# Fitting a helical minibinder to a BclB-related exosporium protein

The surface covered by the binder was a stretch of strands bordered by loops, rich in small and hydrophobic side chains and without charged ones. It belonged to an exosporium glycoprotein BclB-related protein from Bacillota, and the binder was a 63-residue, two-helix miniprotein.

Target sequence: MPFASGGPVALVTVLGGLANTGALLGFGSSFPGVTVSAGTITLSPTVSDFAFVAPRAGTITSLAGFFSATIGVTLLSPVQIRLTIYTAPAASNTFTPVGTPLLLTPALGVIAIGTTASGITAENITVAAGDKILLVADSDTLGVSLASTVTGFVSAGIAIS

Starting binder: SRRGLREIREIKRQFEISMKVLREQIKEIGKEDPEKGEETEKEIEELREQFEEAIEKLEEAAA

The two are predicted to dock like this:
């Protein structure tokens, strides 16, 4: 099951005390400026829905991802791109992070246009028919943080059986 | 190209939305720690300057 930004997304990593901003990945589109803290994402007039509705019960067994830079930058501290699965029950606007976040490799420090990172991880996430699945991309610094942004295409796939 | 310029506009839009969210956070930090709020605002402004420089180069390449 595919997710893709369609166009470039900006993933902003910030200093301690602030929450990073990321993007919801749709099906050839994205929704930016999502605060990605250790909490939930709730749909609102300012956070659009980009979720996939599960048409039957199943299990998410794998998450794979790919990033390709569209802006070159040299970062003072490496940044790691992350993909996280969120789910919500059919009747809920509130999405909760589930499973194992996927950290794309390598972490990015010297970025040229066309620099890539990728990965795949096993998952074991049970979903009921009508549950909603949302994929969120963000980034985080691996060192002494200065605010940074990483911009590029993001695509992903999940396996549901 | 037209596709390249459209992508640049989307990158700018996404960055501005993210900056708006970050400024709201900075206001909250500044309520409890004005010095940290000011320091954080300077760092976000430096990020904006770096972003704008990168965008300018990208726009020239797409022209």
């Amino acid at each position: 099951m595919p997710f893709a930004s369609g166009g470039p997304v900006a993933l902003v990593t910030v200093l301690g005390g602030l929450a990073n901003t990321g993007a919801l990945l749709g099906f050839g589109s994205s929704f930016p400026g999502v605060t990605v803290s250790a909490g939930t994402i709730t749909l609102s007039p300012t956070v659009s829905d980009f979720a996939f509705v599960a048409p039957r019960a199943g299990t998410i067994t794998s998450l794979a991802g790919f990033f390709s830079a569209t802006i070159g930058v040299t970062l003072l501290s490496p940044v790691q791109i992350r993909l996280t699965i969120y789910t919500a029950p059919a009747a809920s606007n509130t999405f909760t992070p589930v499973g194992t976040p996927l950290l794309l490799t390598p972490a990015l420090g010297v970025i040229a246009i066309g620099t890539t990172a990728s990965g795949i991880t096993a998952e074991n996430i049970t979903v009921a028919a009508g549950d909603k699945i949302l994929l969120v991309a963000d980034s985080d610094t691996l060192g002494v943080s200065l605010a940074s942004t990483v911009t590029g295409f993001v695509s992903a796939g999940i396996a549901i059986s | 190209s037209r596709r390249g310029l459209r992508e640049i506009r989307e990158i700018k839009r996404q960055f501005e939305i993210s900056m708006k969210v970050l400024r709201e956070q900075i206001k909250e930090i500044g309520k409890e720690d004005p010095e940290k709020g000011e320091e954080t605002e300077k760092e976000i402004e430096e990020l904006r300057e770096q972003f704008e420089e990168a965008i300018e180069k990208l726009e020239e390449a797409a022209a």

Every structure and binding effect described here was a computational prediction, with nothing measured. Residues belong to the binder unless labelled as the target's.

## L22T and E43L

Together, L22T and E43L probably left the binder holding the target far more tightly. The starting design had no reliable docked position, but now T22, on the first helix, lay against target V12 and hydrogen-bonded to target T21. On the second helix, L43 met target L15 and L146, plausibly suiting them better than a charged glutamate. Both substitutions were carried forward.

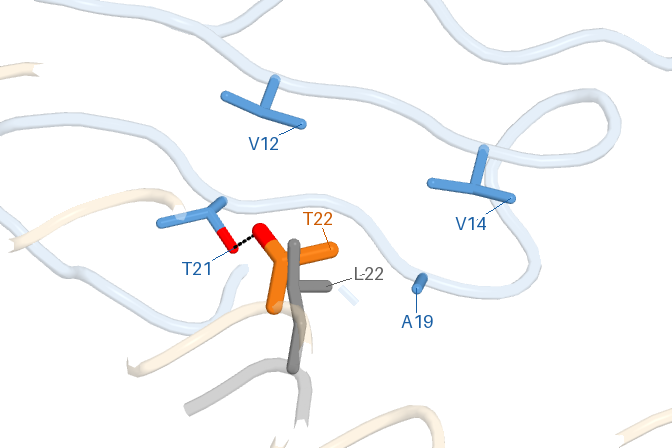
L22T beside target V12, V14, A19 and T21, with the old side chain gray, the new one orange and target residues blue. Throughout, dashed lines are the polar contacts of just the one model drawn; the text follows the consensus of the predictions, so the two can differ.

## Q14V, S18T and A54R

Introducing Q14V, S18T and A54R greatly decreased predicted affinity relative to the best design so far. Position 14 shifted from target P8 and P32 to V9 and A10, while T18 lost serine's hydrogen bond to the backbone of target A10. R54 reached the backbone of target G72, but I11, I55 and L58 lost contacts with target T70 or I71. The long arginine may have crowded that loop. The variant was dropped.

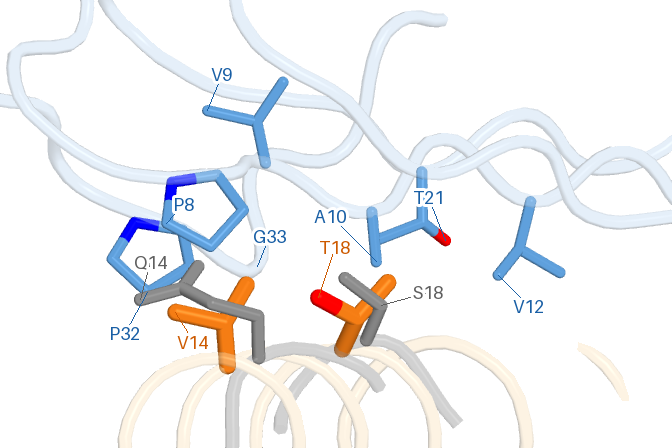
S18T and Q14V near target P8, V9, A10, V12, T21 and P32.

## I11N, Q25E and Q50K

The combination of I11N, Q25E and Q50K seemed to hurt modelled binding badly, and was discarded. No dependable pose remained. Previously, I11 had touched target P8, T70 and I71, Q25 had hydrogen-bonded to target T21, S37 and the N20 backbone, and Q50 to the target's T74 backbone. Any of the three changes could have been responsible.

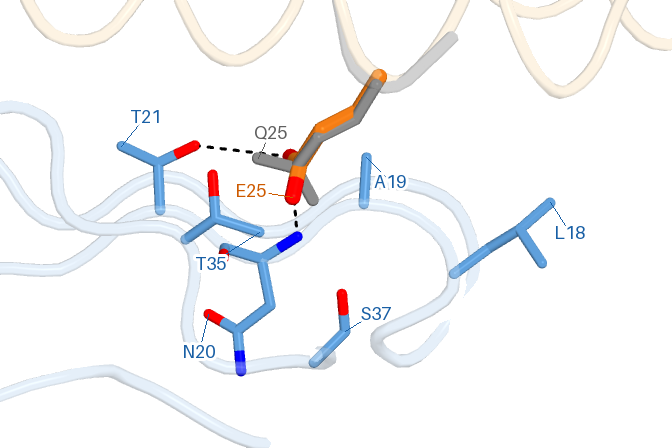
Q25E among target A19, N20, T21, T35 and S37.

## M19L, L47N and L58V

M19L, L47N and L58V were expected to weaken the complex greatly, and were not kept. M19 had rested on target V12, L47 on target A147, S148 and T149, and L58 on target I71 and I113. Shorter or more polar replacements may have filled these spaces poorly, though the variant could not be placed reliably enough to tell.

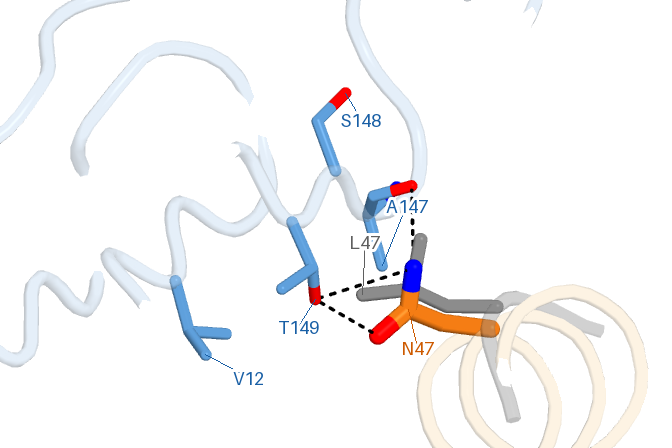
L47N beside target V12, A147, S148 and T149.

## E7N, Q50F and L58F

With E7N, Q50F and L58F, the binder probably bound far less tightly. Its position became uncertain, and it was set aside. E7 had only grazed target F153, so the likelier costs were Q50's hydrogen bond, which phenylalanine cannot make, and fitting a rigid ring against target I71 and I113.

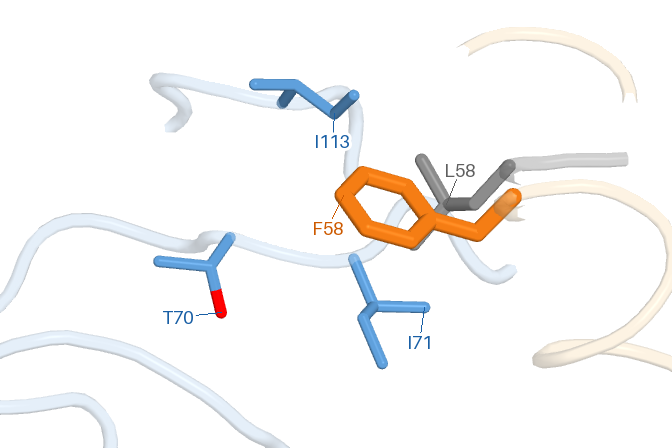
L58F near target T70, I71 and I113.

## A54G and L58A

A54G with L58A sharply decreased predicted affinity and was rejected. Both original residues had touched target I71, and the trimmed binder no longer docked convincingly. Lost hydrophobic cover was a reasonable explanation, as was glycine's tendency to loosen a helix.

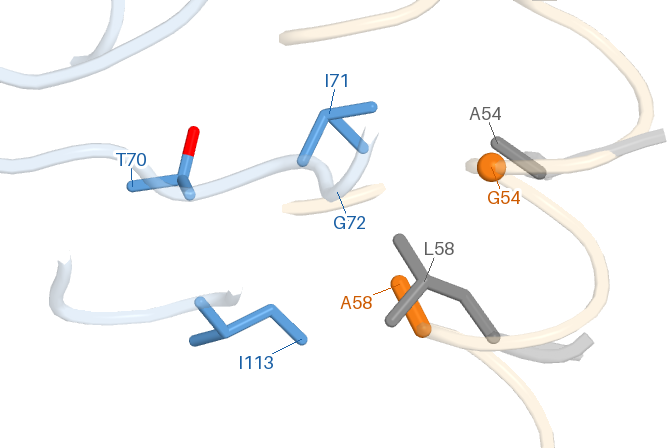
L58A and A54G by target T70, I71, G72 and I113.

## K36P and E39D

K36P and E39D appeared very damaging to computed binding, and neither was retained. K36 had lain against target L15 and L18, while E39 had brushed target L15. Proline may have distorted the second helix, but there was no trustworthy pose to inspect.

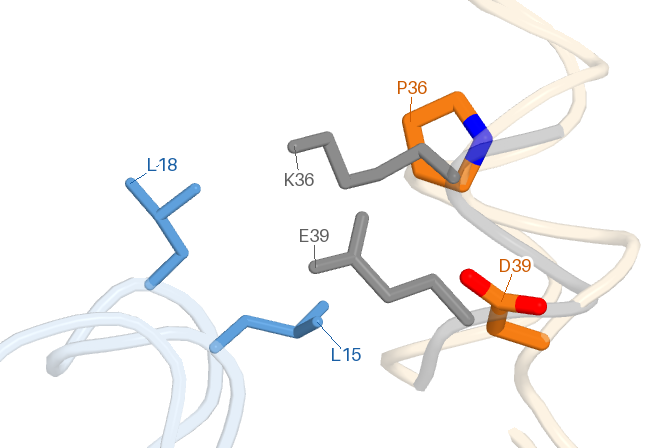
K36P and E39D near target L15 and L18.

## I11L and L47F

I11L and L47F were predicted to leave a much weaker complex, so the best design so far stood. Both preserved hydrophobic character, yet the binder lost its defined placement. Shape presumably mattered, either where I11 had met target P8, T70 and I71 or where L47 had met target A147 to T149.

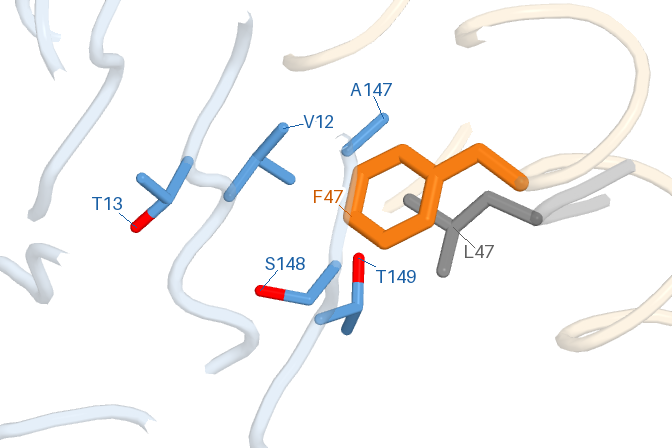
L47F beside target V12, A147, S148 and T149.

## E7L, I11N, Q14V and E16D

E7L, I11N, Q14V and E16D probably tightened binding, and this variant became the best design so far. N11 kept isoleucine's contacts with target P8 and I71 and hydrogen-bonded to target T70. The binder's V14 added target V9 and A10 to glutamine's contacts with P8 and P32. Neither L7 nor D16 touched the target steadily, and K36, L43 and A54 lost some packing.

I11N and Q14V had each appeared in a much poorer variant, a reminder that a group's outcome does not describe every member.

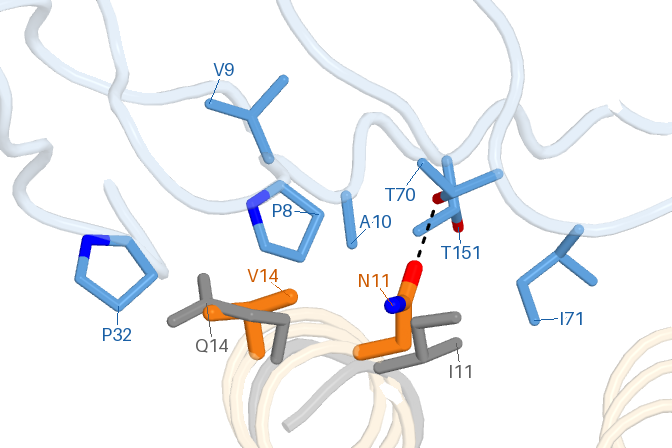
I11N and Q14V among target P8, V9, A10, P32, T70 and I71.

## N11T, Q50Y, F51L and L58Y

N11T, Q50Y, F51L and L58Y lowered predicted affinity steeply and were abandoned. They replaced the residues hydrogen-bonding to target T70 and T74, shrank the side chain lying on target I71 and T151, and put a ring where leucine had met target I113. With no credible pose, these effects could not be separated.

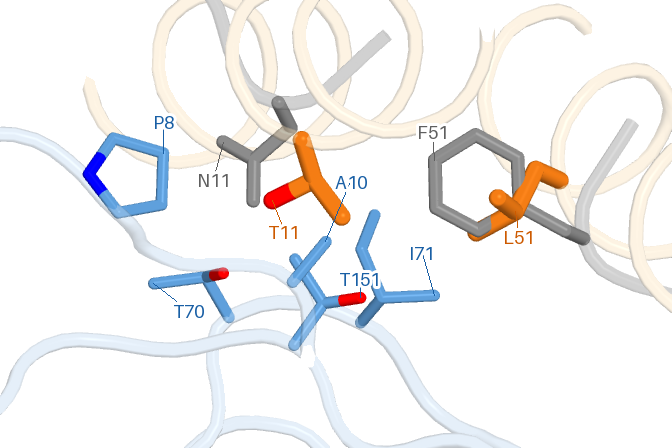
N11T and F51L, with the variant laid onto the earlier design's pose, near target P8, T70, I71 and T151.

## Q50K and L58M

Q50K with L58M seemed to make little difference to modelled binding and was not adopted. K50 lost glutamine's hydrogen bond to the target's T74 backbone and merely skimmed that loop. M58 reached target I71 as well as I113, and L7 and N11 gained contacts with target T70. Gains and losses may have cancelled.

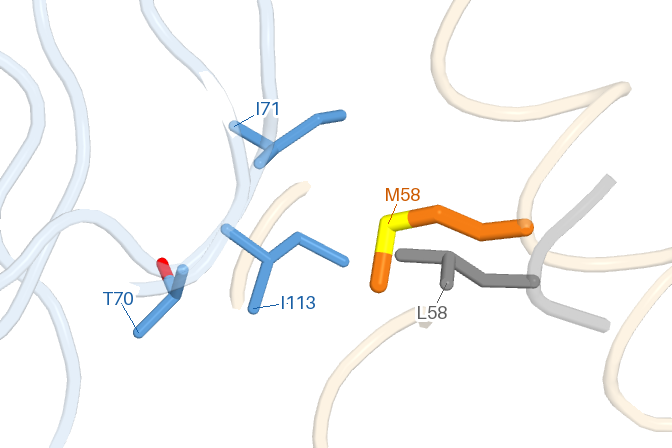
L58M beside target T70, I71 and I113.

## T40G, E46I and L58M

T40G, E46I and L58M were expected to strengthen the complex, and all were carried forward. G40 gave up most of threonine's contact with target V14 and L15, whereas I46 reached target L76, which glutamate had not steadily touched. M58 again spanned target I71 and I113, this time with Q50 intact. L7 settled on target T70, and N11 added a hydrogen bond to its backbone while leaving target P8 and I71. Broader hydrophobic coverage plausibly helped.

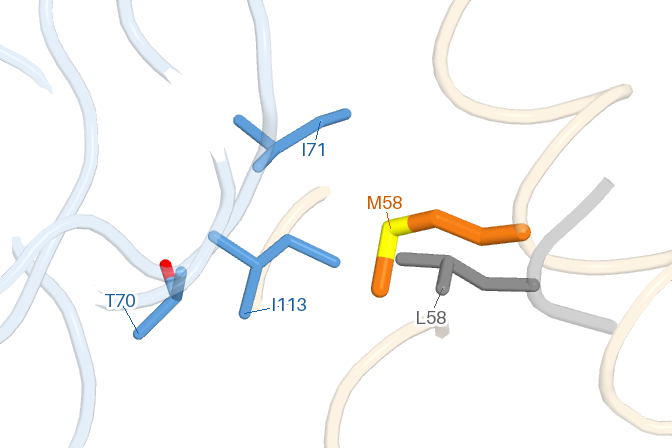
L58M near target T70, I71 and I113.

## N11I, S18T, Q25E and L43E

N11I, S18T, Q25E and L43E probably loosened binding and were not kept. I11 packed on target P8, T70 and T151 but could not preserve asparagine's hydrogen bonds. T18 again lost the bond to target A10. E43 gained one to the target's L15 backbone but left target L146. E25 retained glutamine's contacts, although its charge may have been costly on this neutral surface.

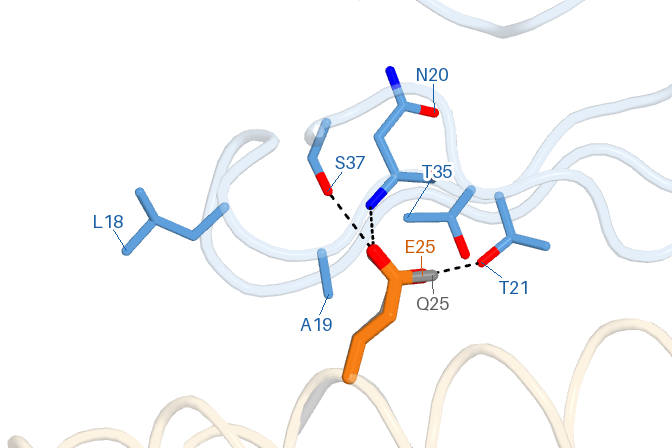
Q25E beside target A19, N20, T21, T35 and S37.

## L7Y and V21L

L7Y and V21L decreased predicted affinity and were dropped. Y7 kept target F153 but lost target T70, and the binder's L21 kept target G33 but lost target T21. Both side chains grew yet touched less, suggesting a poorer fit.

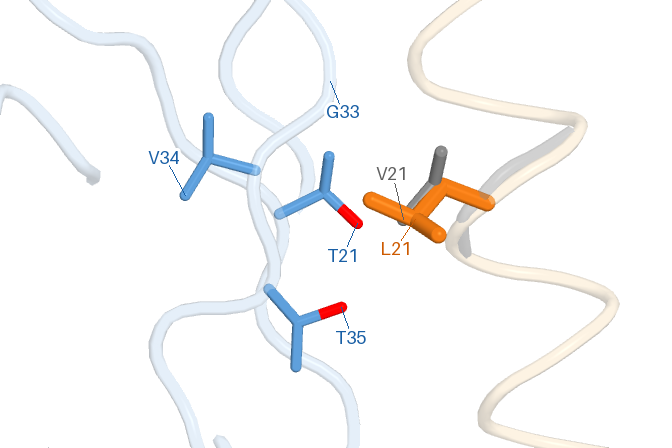
V21L near target T21, G33, V34 and T35.

## L7E, F15I, I26V and E39D

L7E, F15I, I26V and E39D seemed to hurt computed binding and were discarded. E7 left target T70 and scarcely reached F153. V26 drew back from target V14, L15 and A19, and D39 from target L15. I15 traded target T149 for A10, I71 and T151, while N11 lost its bond to the target's T70 backbone. Thinner packing at several sites probably outweighed the new contacts.

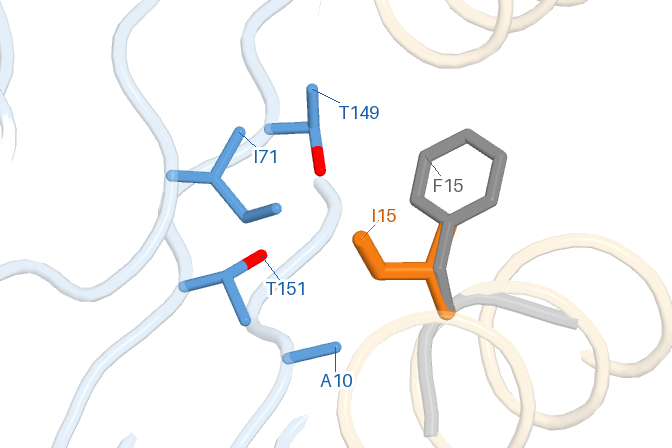
F15I among target A10, I71, T149 and T151.

## N11I, Q25E and E52D

N11I, Q25E and E52D were expected to weaken the complex and were not adopted. I11 again forfeited the hydrogen bonds to target T70, and E25 again kept glutamine's contacts. Position 52 made no steady contact either way. Elsewhere, L7 and I26 lost packing. The recurring loss at target T70 was suggestive, but the glutamate's charge could also have contributed.

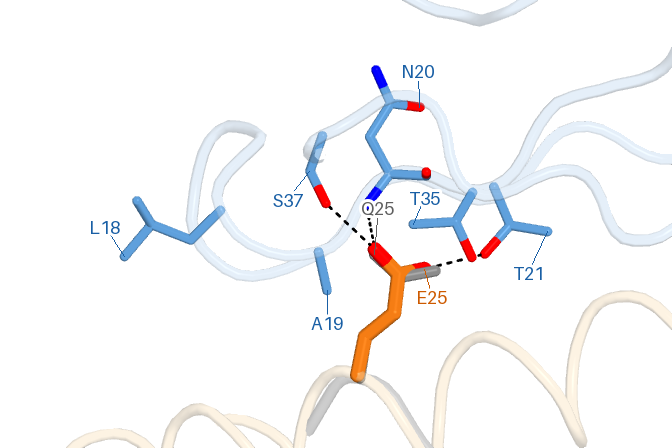
Q25E near target A19, N20, T21, T35 and S37.

## What the target wants from a binder

The best design overall carried E7L, I11N, Q14V, E16D, L22T, T40G, E43L, E46I and L58M. It had a confidently modelled interface and was predicted to bind far better than the start.

Final binder: SRRGLRLIRENKRVFDISMKVTREQIKEIGKEDPEKGEEGEKLIEILREQFEEAIEKMEEAAA

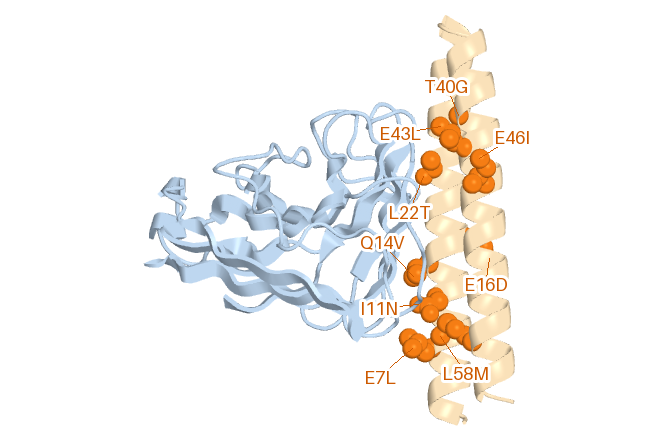
The whole final complex, with the target pale blue, the binder pale orange and side chains that differ from the start as orange spheres.

Since no substitution was tried alone, the advice rests on combinations. Along the first helix, the predictions favored neutral hydrogen-bonding side chains: N11 for target T70, S18 for the target's A10 backbone, T22 for target T21, and Q25 for target N20, T21 and S37. Around them, they favored the moderate hydrophobic bulk of L7, V14, V21 and I26.

Along the second helix, they favored L43 and L47 against target L146 to S148, I46 against target L76, and Q50 bonding to the target's T74 backbone. F51, A54, I55 and M58 covered target I71.

The changes to avoid, having appeared only in variants predicted to bind worse, included glutamate at 25 or 43, aromatic rings at 47, 50 or 58, shortened side chains at 26 or 58, arginine or glycine at 54, and proline at 36.